# A nanobody against a cyclic nucleotide-binding domain protein

The target was a protein from Desulfocapsaceae that contains a cyclic nucleotide-binding domain, and the sequence used may be just one domain of it.

Target sequence: MSWSQENGNRPVPELQQNLEILKEVPFFEGFPPEVMKLLAYLSVRGDYEEGDILFETGDDPGIAFAVVTGELAVYREGNKGEERLRSYNQGEFLGTFSLIGPMPSLFTMKATTTTRLLIVNREQFSKVMDQHKELGPLLRKAILKQLRRWEQANIEELESCCLQKVGVTLL

The site centred on a loop from Glu49 to Gly62, in which the acidic Glu49, Glu50, Asp52, Glu56, Asp59 and Asp60 surrounded a hydrophobic stretch of Ile53, Leu54 and Phe55. Nearby strands contributed Asp47, Tyr48, Ile63, Ile119 and Asn121.

The binder was a nanobody of 114 residues, numbered here sequentially rather than by an antibody scheme.

Starting sequence: QVQLVESGGGLVQAEGSLRLSCLVSGDRISRSTLGWYRQAPGKQREFVARINIVDFTNYADSVRGRFTISKDNSKKTLYLQMGSLQPEDTAVYYCRLLRKSPYWGQGTQVTVSS

Co-folded model of the target and the binder:
């Protein structure tokens, strides 16, 4: 329940909740407070029922999003039909690279229960970044950090046979 | 419990235009991903266009630049504006609400003559 994330005994306004969610996203680290407030203002809530599809494989989603409540899962077409690969729960933020350019999805994303998202639209994000071009270096740094974390996780979690096939680094 | 009703199909000459409509019952249009699909005679149903809840759109390569998907939440209507129509666009066009058990309309025939 969104307002059940109250600060103490009073309800937190939705805009303030959005701001607090976005402030915790590493991708936006170092953004000025006025830019973060603008992003929070431009963000929208999306409500999904169990079974709703957000996007299918091949779609450019055009968004990034946080799971405010509920659960999403990603699916891939496999040998025995559709295969569930992973779930995403409250507090997770997805699709950051989709904010900076087209990212046709390699999977289908579905709500597995009643789910509320906070959605950042690429077109709105792009307009904000055009108005704040001084943030370009911060954005590039955030991208590199995220790629580095992904490489680190692969090195730590994948077996040698998988690393031999897919590669050890993007360098 | 969602019904989708397409309209606006018909016969049109090549290079012509047509606008399809899909009435979406209930209040699902504003909080759903919706799309247009088509099925030509003897072929499988194929994707044409999708629009998400923040109005971001995706198009099949074959229609990009010629077709425009849009919606009007107050009229509960999904649209497909089709321009520069060619004979290969001839098909039954379906609207779809994207979910695990999808809702489909009955379809509307579009025929493009040479």
């Amino acid at each position: 329940m969104s307002w059940s994330q109250e600060n103490g005994n009073r309800p937190v306004p939705e805009l303030q909740q959005n701001l607090e969610i976005l402030k915790e996203v590493p991708f936006f680290e170092g953004f000025p407070p006025e830019v973060m407030k603008l992003l929070a203002y431009l963000s929208v809530r999306g409500d999904y029922e169990e079974g709703d599809i957000l996007f299918e494989t091949g779609d450019d989603p055009g968004i990034a999003f946080a799971v405010v409540t509920g659960e999403l899962a990603v699916y891939r077409e496999g040998n025995k039909g559709e295969e569930r690969l992973r779930s995403y729960n409250q507090g997770e933020f997805l699709g950051t690279f989709s904010l900076i350019g087209p990212m046709p999805s390699l999977f289908t994303m579905k709500a597995t229960t009643t789910t509320r998202l906070l959605i950042v639209n690429r077109e709105q994000f792009s307009k904000v970044m055009d108005q704040h071009k001084e943030l370009g270096p911060l954005l590039r740094k955030a991208i590199l950090k995220q790629l580095r974390r992904w490489e680190q996780a692969n090195i730590e979690e994948l077996e040698s046979c998988c690393l031999q096939k897919v590669g050890v680094t993007l360098l | 419990q969602v019904q989708l009703v397409e309209s606006g199909g018909g016969l049109v000459q090549a290079e012509g235009s047509l606008r399809l409509s899909c009435l979406v019952s209930g209040d699902r249009i504003s909080r759903s991903t919706l799309g247009w699909y088509r099925q030509a005679p003897g072929k499988q149903r194929e994707f044409v266009a999708r629009i998400n809840i923040v109005d971001f759109t995706n198009y099949a390569d074959s229609v990009r630049g010629r077709f425009t998907i849009s919606k009007d939440n107050s009229k509960k209507t999904l649209y497909l504006q089709m321009g520069s129509l060619q004979p290969e666009d001839t098909a039954v066009y379906y609207c779809r609400l994207l979910r695990k058990s999808p809702y489909w309309g009955q379809g509307t025939q579009v025929t493009v003559s040479s």

All structures and binding outcomes below were predicted by computer, and none was measured. Each design made swaps in the working design, meaning the best so far, and was compared with it.

## CDR2 and CDR3 along the acidic loop

The first design was N58K+K100S. Binder Asn58 had rested against target Asp59 and Asp60, hydrogen-bonding to the latter's backbone, while binder Lys100 had lain against target Gly51 with a bond between their backbones. The modelled interface deteriorated, and no reliable binding arrangement emerged. Lysine might seem suited to a pair of aspartates, but added charge may not have replaced the short amide's hydrogen bond. Shortening position 100 could also have contributed.

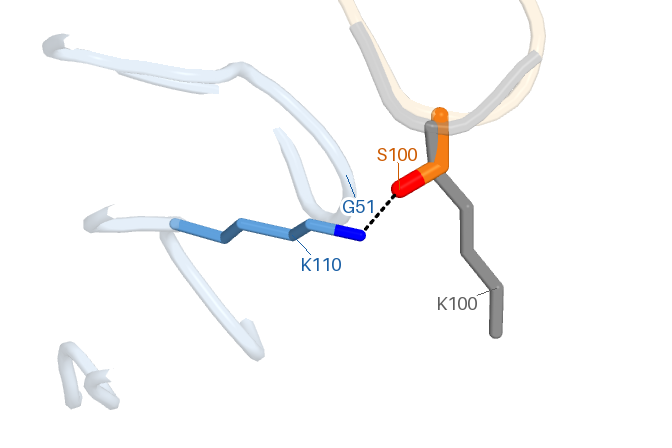
K100S near target Gly51 and Lys110, with the old side chain gray, the new one orange and target residues blue. Each close-up shows one of several predicted models, with close polar atoms joined by dashes; the description keeps to bonds found in a majority of the models.

In R50S+F56V, both swaps fell in CDR2. Binder Arg50 had formed salt bridges with target Glu56 and Asp59, and binder Phe56 had covered target Asp60, Pro61 and Gly62. This time the modelled interface deteriorated sharply, leaving the nanobody's placement uncertain. Both replacements were shorter and probably lacked the necessary reach, and serine also gave up the charge.

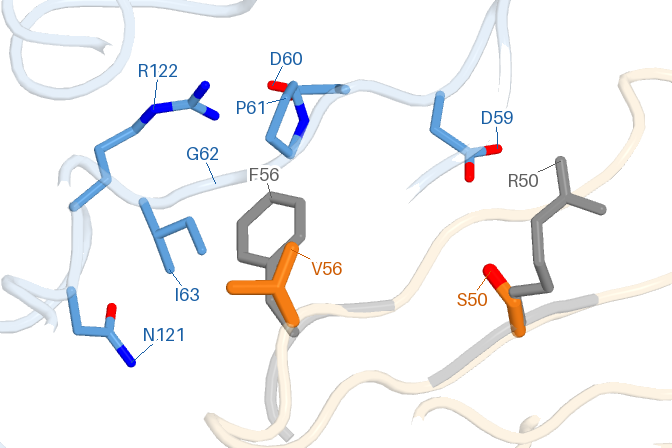
R50S+F56V laid onto the earlier design's pose, with target Asp59, Asp60, Pro61 and Gly62.

L98I+R99S altered CDR3. Binder Leu98 had touched target Ile53 and Glu56 and shared a backbone hydrogen bond with that isoleucine. Binder Arg99 had bonded to target Glu50's backbone and paired with Asp52. A large deterioration followed, with no dependable model of the complex. Isoleucine branches next to the backbone and may have disturbed the pairing there, while serine offered little surface to the target.

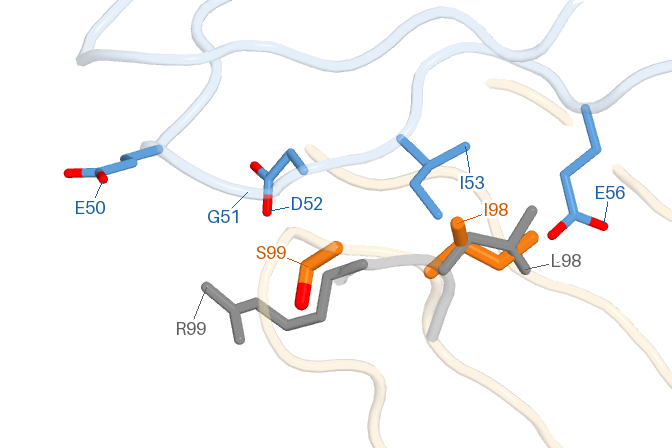
L98I+R99S laid onto the earlier design's pose, with target Glu50, Asp52, Ile53 and Glu56.

R50S+N52T again replaced the binder arginine that bridged target Glu56 and Asp59, along with binder Asn52, which had hydrogen-bonded to target Pro61's backbone. The modelled interface became much worse, and its geometry was unresolved. With R50S common to two poor designs, lost charge at that position was a plausible cause, although neither design tested it alone.

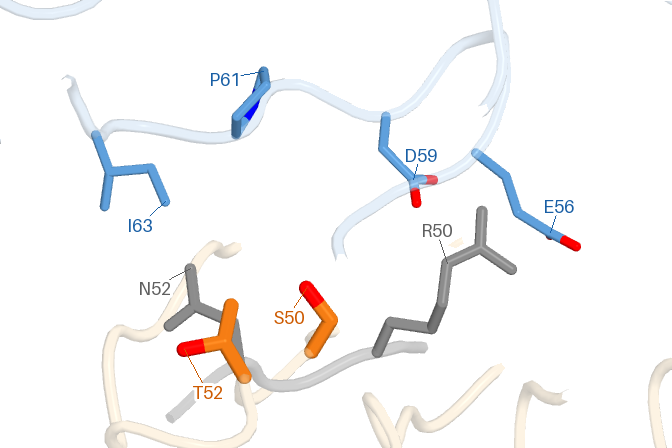
R50S+N52T with target Glu56, Asp59, Pro61 and Ile63.

## The ends and middle of the loop

N58D+R99E changed binder Asn58, beside target Asp59 and Asp60, and binder Arg99, the partner of target Glu50 and Asp52. The modelled interface deteriorated greatly, and the nanobody found no convincing position. Each swap would have brought a carboxylate toward acidic residues, making repulsion a likely explanation.

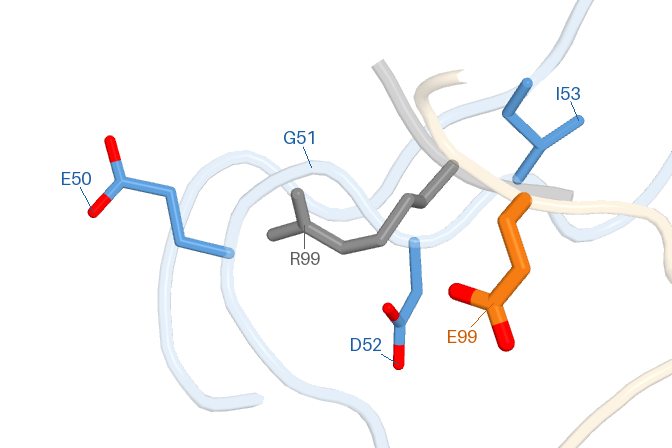
R99E with target Glu50, Gly51, Asp52 and Ile53.

Next came T33Y+N58R. Binder Thr33, in CDR1, had hydrogen-bonded to the backbone of target Ile53 and Leu54, and binder Asn58 to that of target Asp60. The result was a much poorer modelled interface with no trustworthy contacts to read. Tyrosine may have been too bulky so close to the target's main chain, and arginine, like lysine earlier, may have fitted badly in asparagine's place.

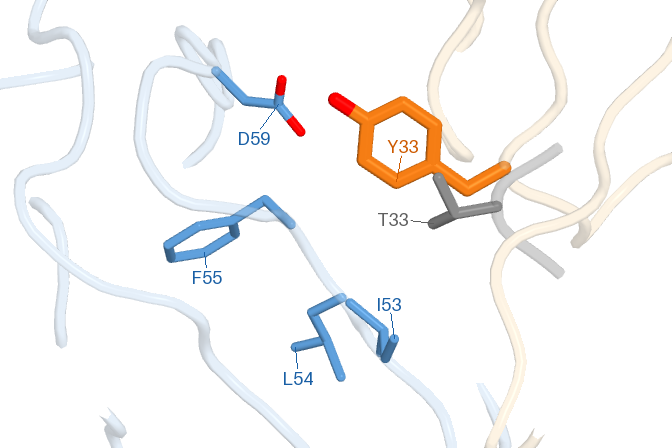
T33Y with target Ile53, Leu54, Phe55 and Asp59.

F56K+L98I exchanged the binder ring lying over target Asp60 through Gly62 and the binder leucine against target Ile53 and Glu56. Once more the modelled interface deteriorated severely, and docking was uncertain. L98I had now appeared in two such designs, consistent with trouble from its branching, but the lysine could not be cleared of blame.

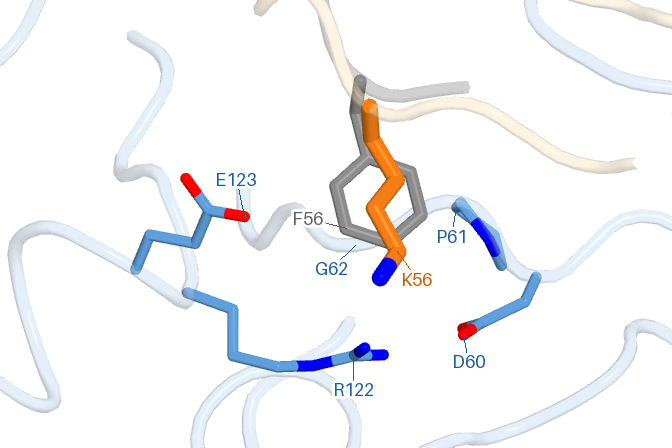
F56K with target Asp60, Pro61, Gly62, Arg122 and Glu123.

R28H+R96F replaced two binder arginines. Arg28 had made salt bridges with target Glu49 and Asp52, and Arg96 with target Glu56. The modelled interface suffered a large decline and had no well-defined arrangement. Histidine is mostly neutral and phenylalanine is uncharged, so the nanobody probably lost electrostatic attraction in two places.

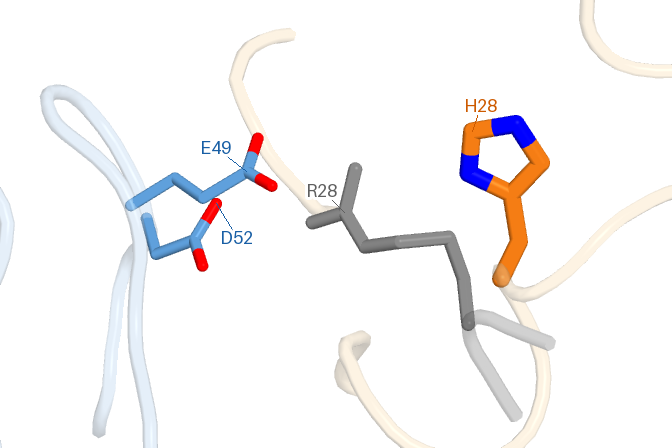
R28H with target Glu49 and Asp52.

## The hydrophobic stretch and its flanks

T33L+F56Q changed binder Thr33, which had bonded to the backbone of target Ile53 and Leu54, and binder Phe56, which had covered target Asp60 through Gly62. The modelled interface improved greatly, and this became the working design.

Leu33 nestled against target Ile53 and Phe55. Gln56 hydrogen-bonded to target Asp60 while still touching Pro61 and Gly62. The unchanged binder Val54 also came into contact with target Ile63 and Asn121. Each new side chain seemed to match its surroundings, a hydrocarbon against hydrophobic residues and an amide beside a carboxylate, though their shares of the gain could not be separated.

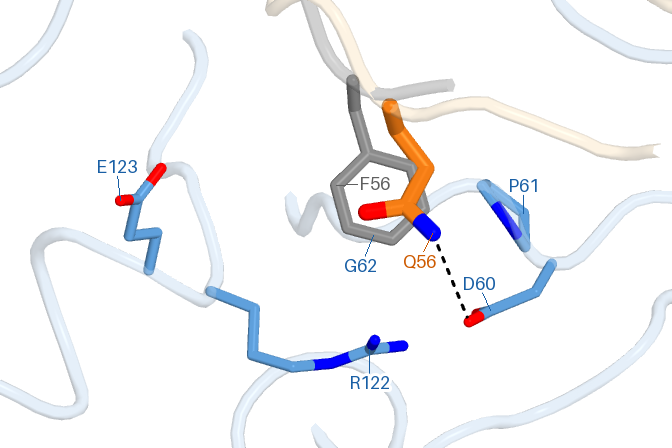
F56Q with target Asp60, Pro61, Gly62, Arg122 and Glu123.

In D55G+R99I, binder Asp55 had had no lasting contact with the target, whereas binder Arg99 had engaged target Glu50 and Asp52. The modelled interface improved, and both swaps were carried forward.

Gly55 also made no consistent contact, and Ile99 only grazed target Gly51 and Asp52. Binder Lys100 gained a salt bridge with target Glu50, while binder Arg50 lost its bridge to target Glu56. These contacts did not clearly explain the gain. Removing a negative charge near an acidic target may have helped, as may glycine's flexibility. Evidently position 99 did not have to be positive.

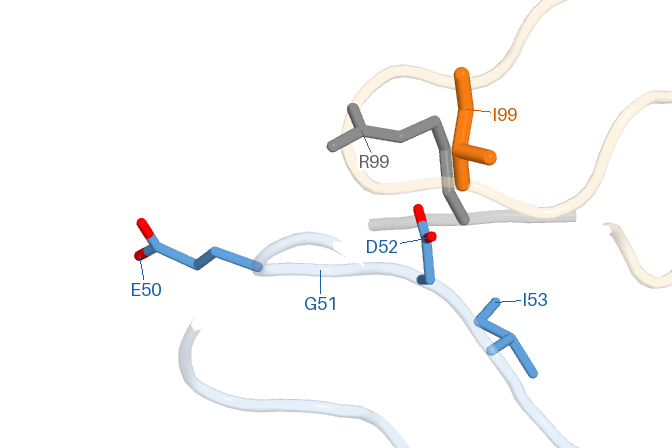
R99I with target Glu50, Gly51, Asp52 and Ile53.

L33F+N58R enlarged binder Leu33, which had sat against target Ile53 and Phe55, and binder Asn58, which had sat against target Asp59 and Asp60. The modelled interface deteriorated markedly, with no secure placement. As in T33Y+N58R, an aromatic ring at 33 came with arginine at 58, and either could have crowded the interface.

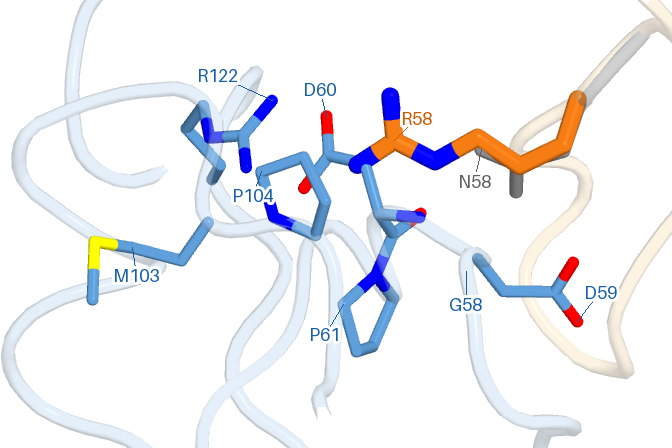
N58R laid onto the earlier design's pose, with target Gly58, Asp59, Asp60 and Pro61.

L33Y+I99T replaced the same binder leucine on target Ile53 and Phe55, together with binder Ile99, which had brushed target Gly51 and Asp52. The modelled interface fell far behind the working design's, and its contacts could not be trusted. Since Asn58 was intact here, suspicion of rings at 33 grew, although the smaller, polar threonine may have added to the loss.

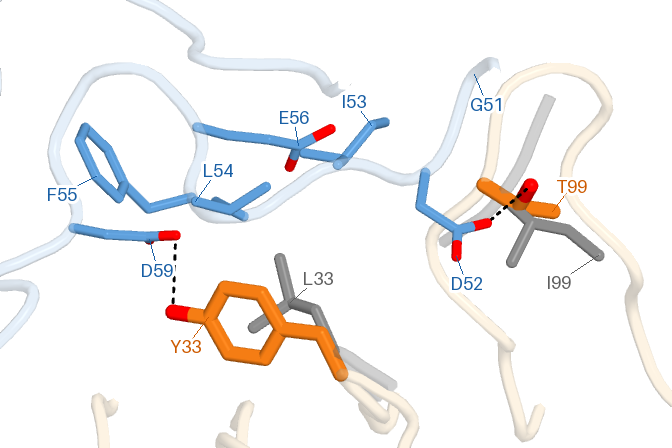
L33Y+I99T with target Gly51, Asp52, Ile53 and Phe55.

L33S+L98Y changed two binder leucines that had met at target Ile53, with Leu33 also touching target Phe55 and Leu98 touching target Glu56. The deterioration was large, and the complex could not be modelled with confidence. Serine probably left the hydrophobic patch uncovered, and this pair alone said little about the tyrosine.

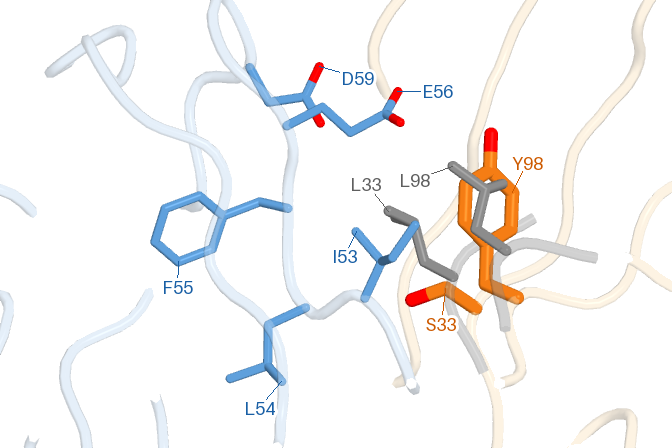
L33S+L98Y with target Ile53, Leu54, Phe55 and Glu56.

I29F+L98Y combined a swap at binder Ile29, which had made no regular target contact, with one at binder Leu98, which had lain against target Ile53 and Glu56. The modelled interface improved, making this the working design.

Tyr98 kept both contacts and the backbone hydrogen bond to target Ile53, while Phe29 had no consistent partner on the target. Binder Arg28 settled against target Glu49, and binder Arg50 against target Asp59. Tyrosine may have offered a broader surface, or Phe29 may have adjusted CDR1 from within. That tyrosine was tolerated here pointed to L33S as the likelier problem in the preceding design.

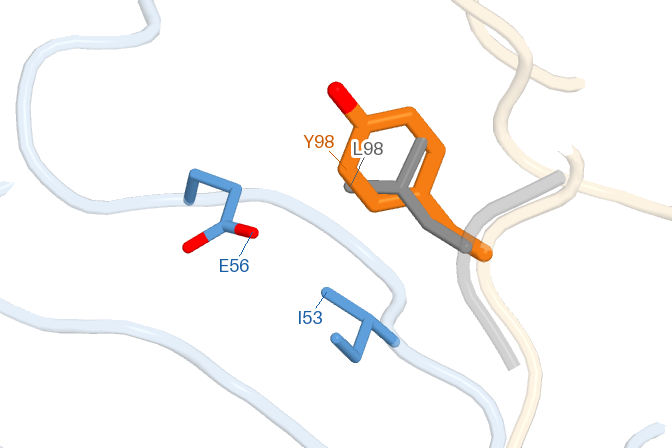
L98Y with target Ile53 and Glu56.

## Binder arginines and target carboxylates

R28G+R50K replaced binder Arg28, which had leaned on target Glu49 and paired with Asp52, and binder Arg50, which had touched target Glu56 and paired with Asp59. The modelled interface deteriorated.

Gly28 made no lasting contact, though binder Arg31 took up a salt bridge with target Asp52. Lys50 bridged both target Glu56 and Asp59, but binder Leu33 lost its contact with target Ile53 and Phe55. Charge pairing was thus largely preserved, and the loss of hydrophobic contact may have mattered more.

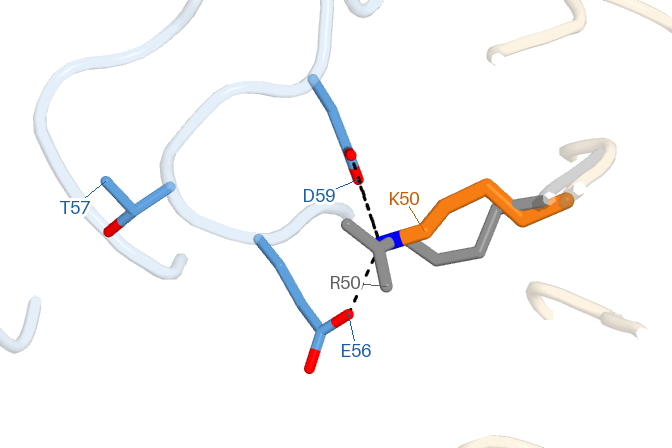
R50K with target Glu56, Thr57 and Asp59.

R28K+I99E again changed the binder arginine at target Glu49 and Asp52, along with binder Ile99, which had come to rest against that aspartate. The modelled interface deteriorated steeply.

Lys28 formed a salt bridge with target Glu49, but Glu99 put a negative charge close to target Asp52. Binder Tyr98 lost its backbone bond to target Ile53, and binder Lys100 its salt bridge with target Glu50. Repulsion probably shifted CDR3, in keeping with the earlier design that had glutamate at 99.

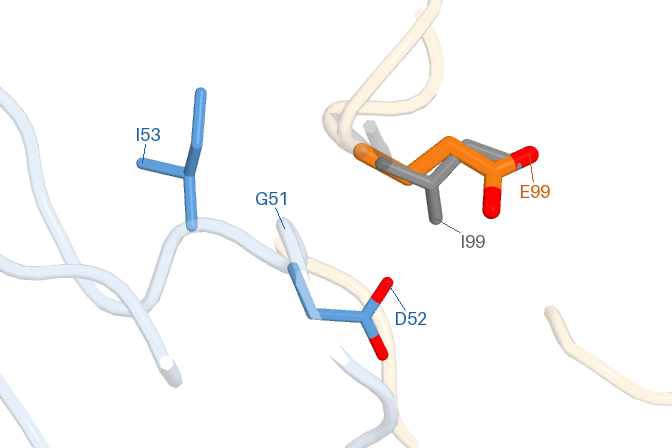
I99E with target Gly51, Asp52 and Ile53.

In R50Y+V54I, binder Arg50 had engaged target Glu56 and Asp59, and binder Val54 had fitted against target Ile63 and Asn121. The modelled interface was far worse, with no credible binding geometry. Tyrosine could not supply a salt bridge, and isoleucine's extra carbon may have strained a close fit.

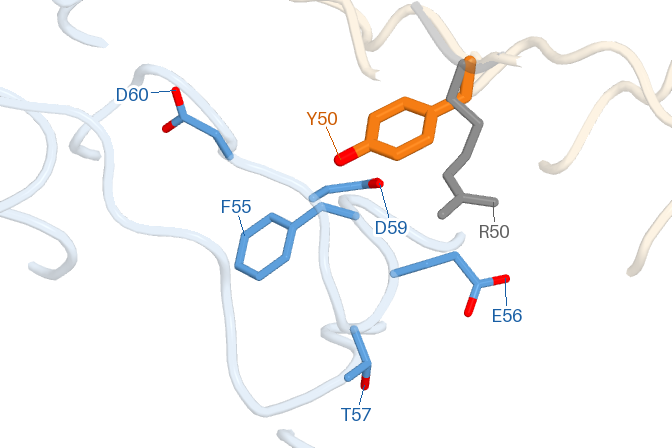
R50Y laid onto the earlier design's pose, with target Phe55, Glu56, Asp59 and Asp60.

## The interface as a whole

The best design was the one produced by I29F+L98Y. It carried I29F+T33L+D55G+F56Q+L98Y+R99I relative to the start, and its predicted interface was both confidently modelled and much improved.

Final sequence: QVQLVESGGGLVQAEGSLRLSCLVSGDRFSRSLLGWYRQAPGKQREFVARINIVGQTNYADSVRGRFTISKDNSKKTLYLQMGSLQPEDTAVYYCRLYIKSPYWGQGTQVTVSS

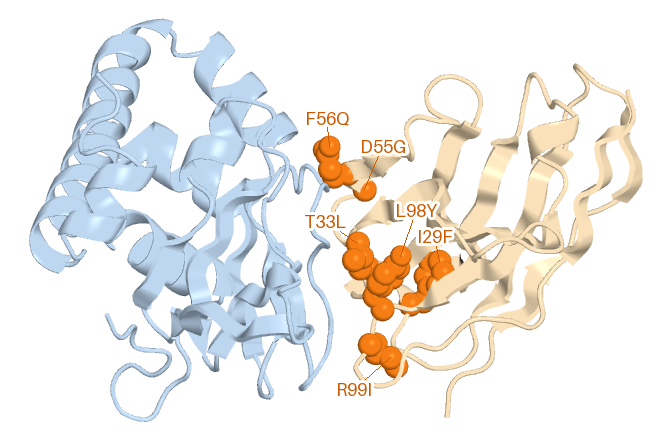
The whole final complex, with the target pale blue, the binder pale orange and side chains that differ from the start as orange spheres.

Because swaps came in pairs, single-position preferences remained inferences. At the centre, the predictions favored covering target Ile53 and Phe55 with a medium aliphatic side chain, leucine at binder 33. Tyrosine or leucine at binder 98 suited the backbone pairing with target Ile53. Binder Ile53 and Val54 extended the nonpolar contact to target Ile119 and Ile63, respectively.

Around that centre, the predictions favored positive residues facing carboxylates: binder Arg28 at target Asp52, Arg50 at Asp59, Arg96 at Glu56 and Lys100 at Glu50. Near target Asp60 and Pro61 they favored neutral hydrogen-bonding amides, namely binder Asn52, Gln56 and Asn58. Isoleucine served at binder 99, while Phe29 and Gly55 accompanied gains without consistently touching the target.

The predictions argued against rings or serine at binder 33, isoleucine at 98, uncharged replacements for the arginines at 28, 50 and 96, and glutamate at 99. Even on this acidic surface, extra positive charge was no sure benefit: every design with lysine or arginine at binder 56 or 58 had a poorer modelled interface.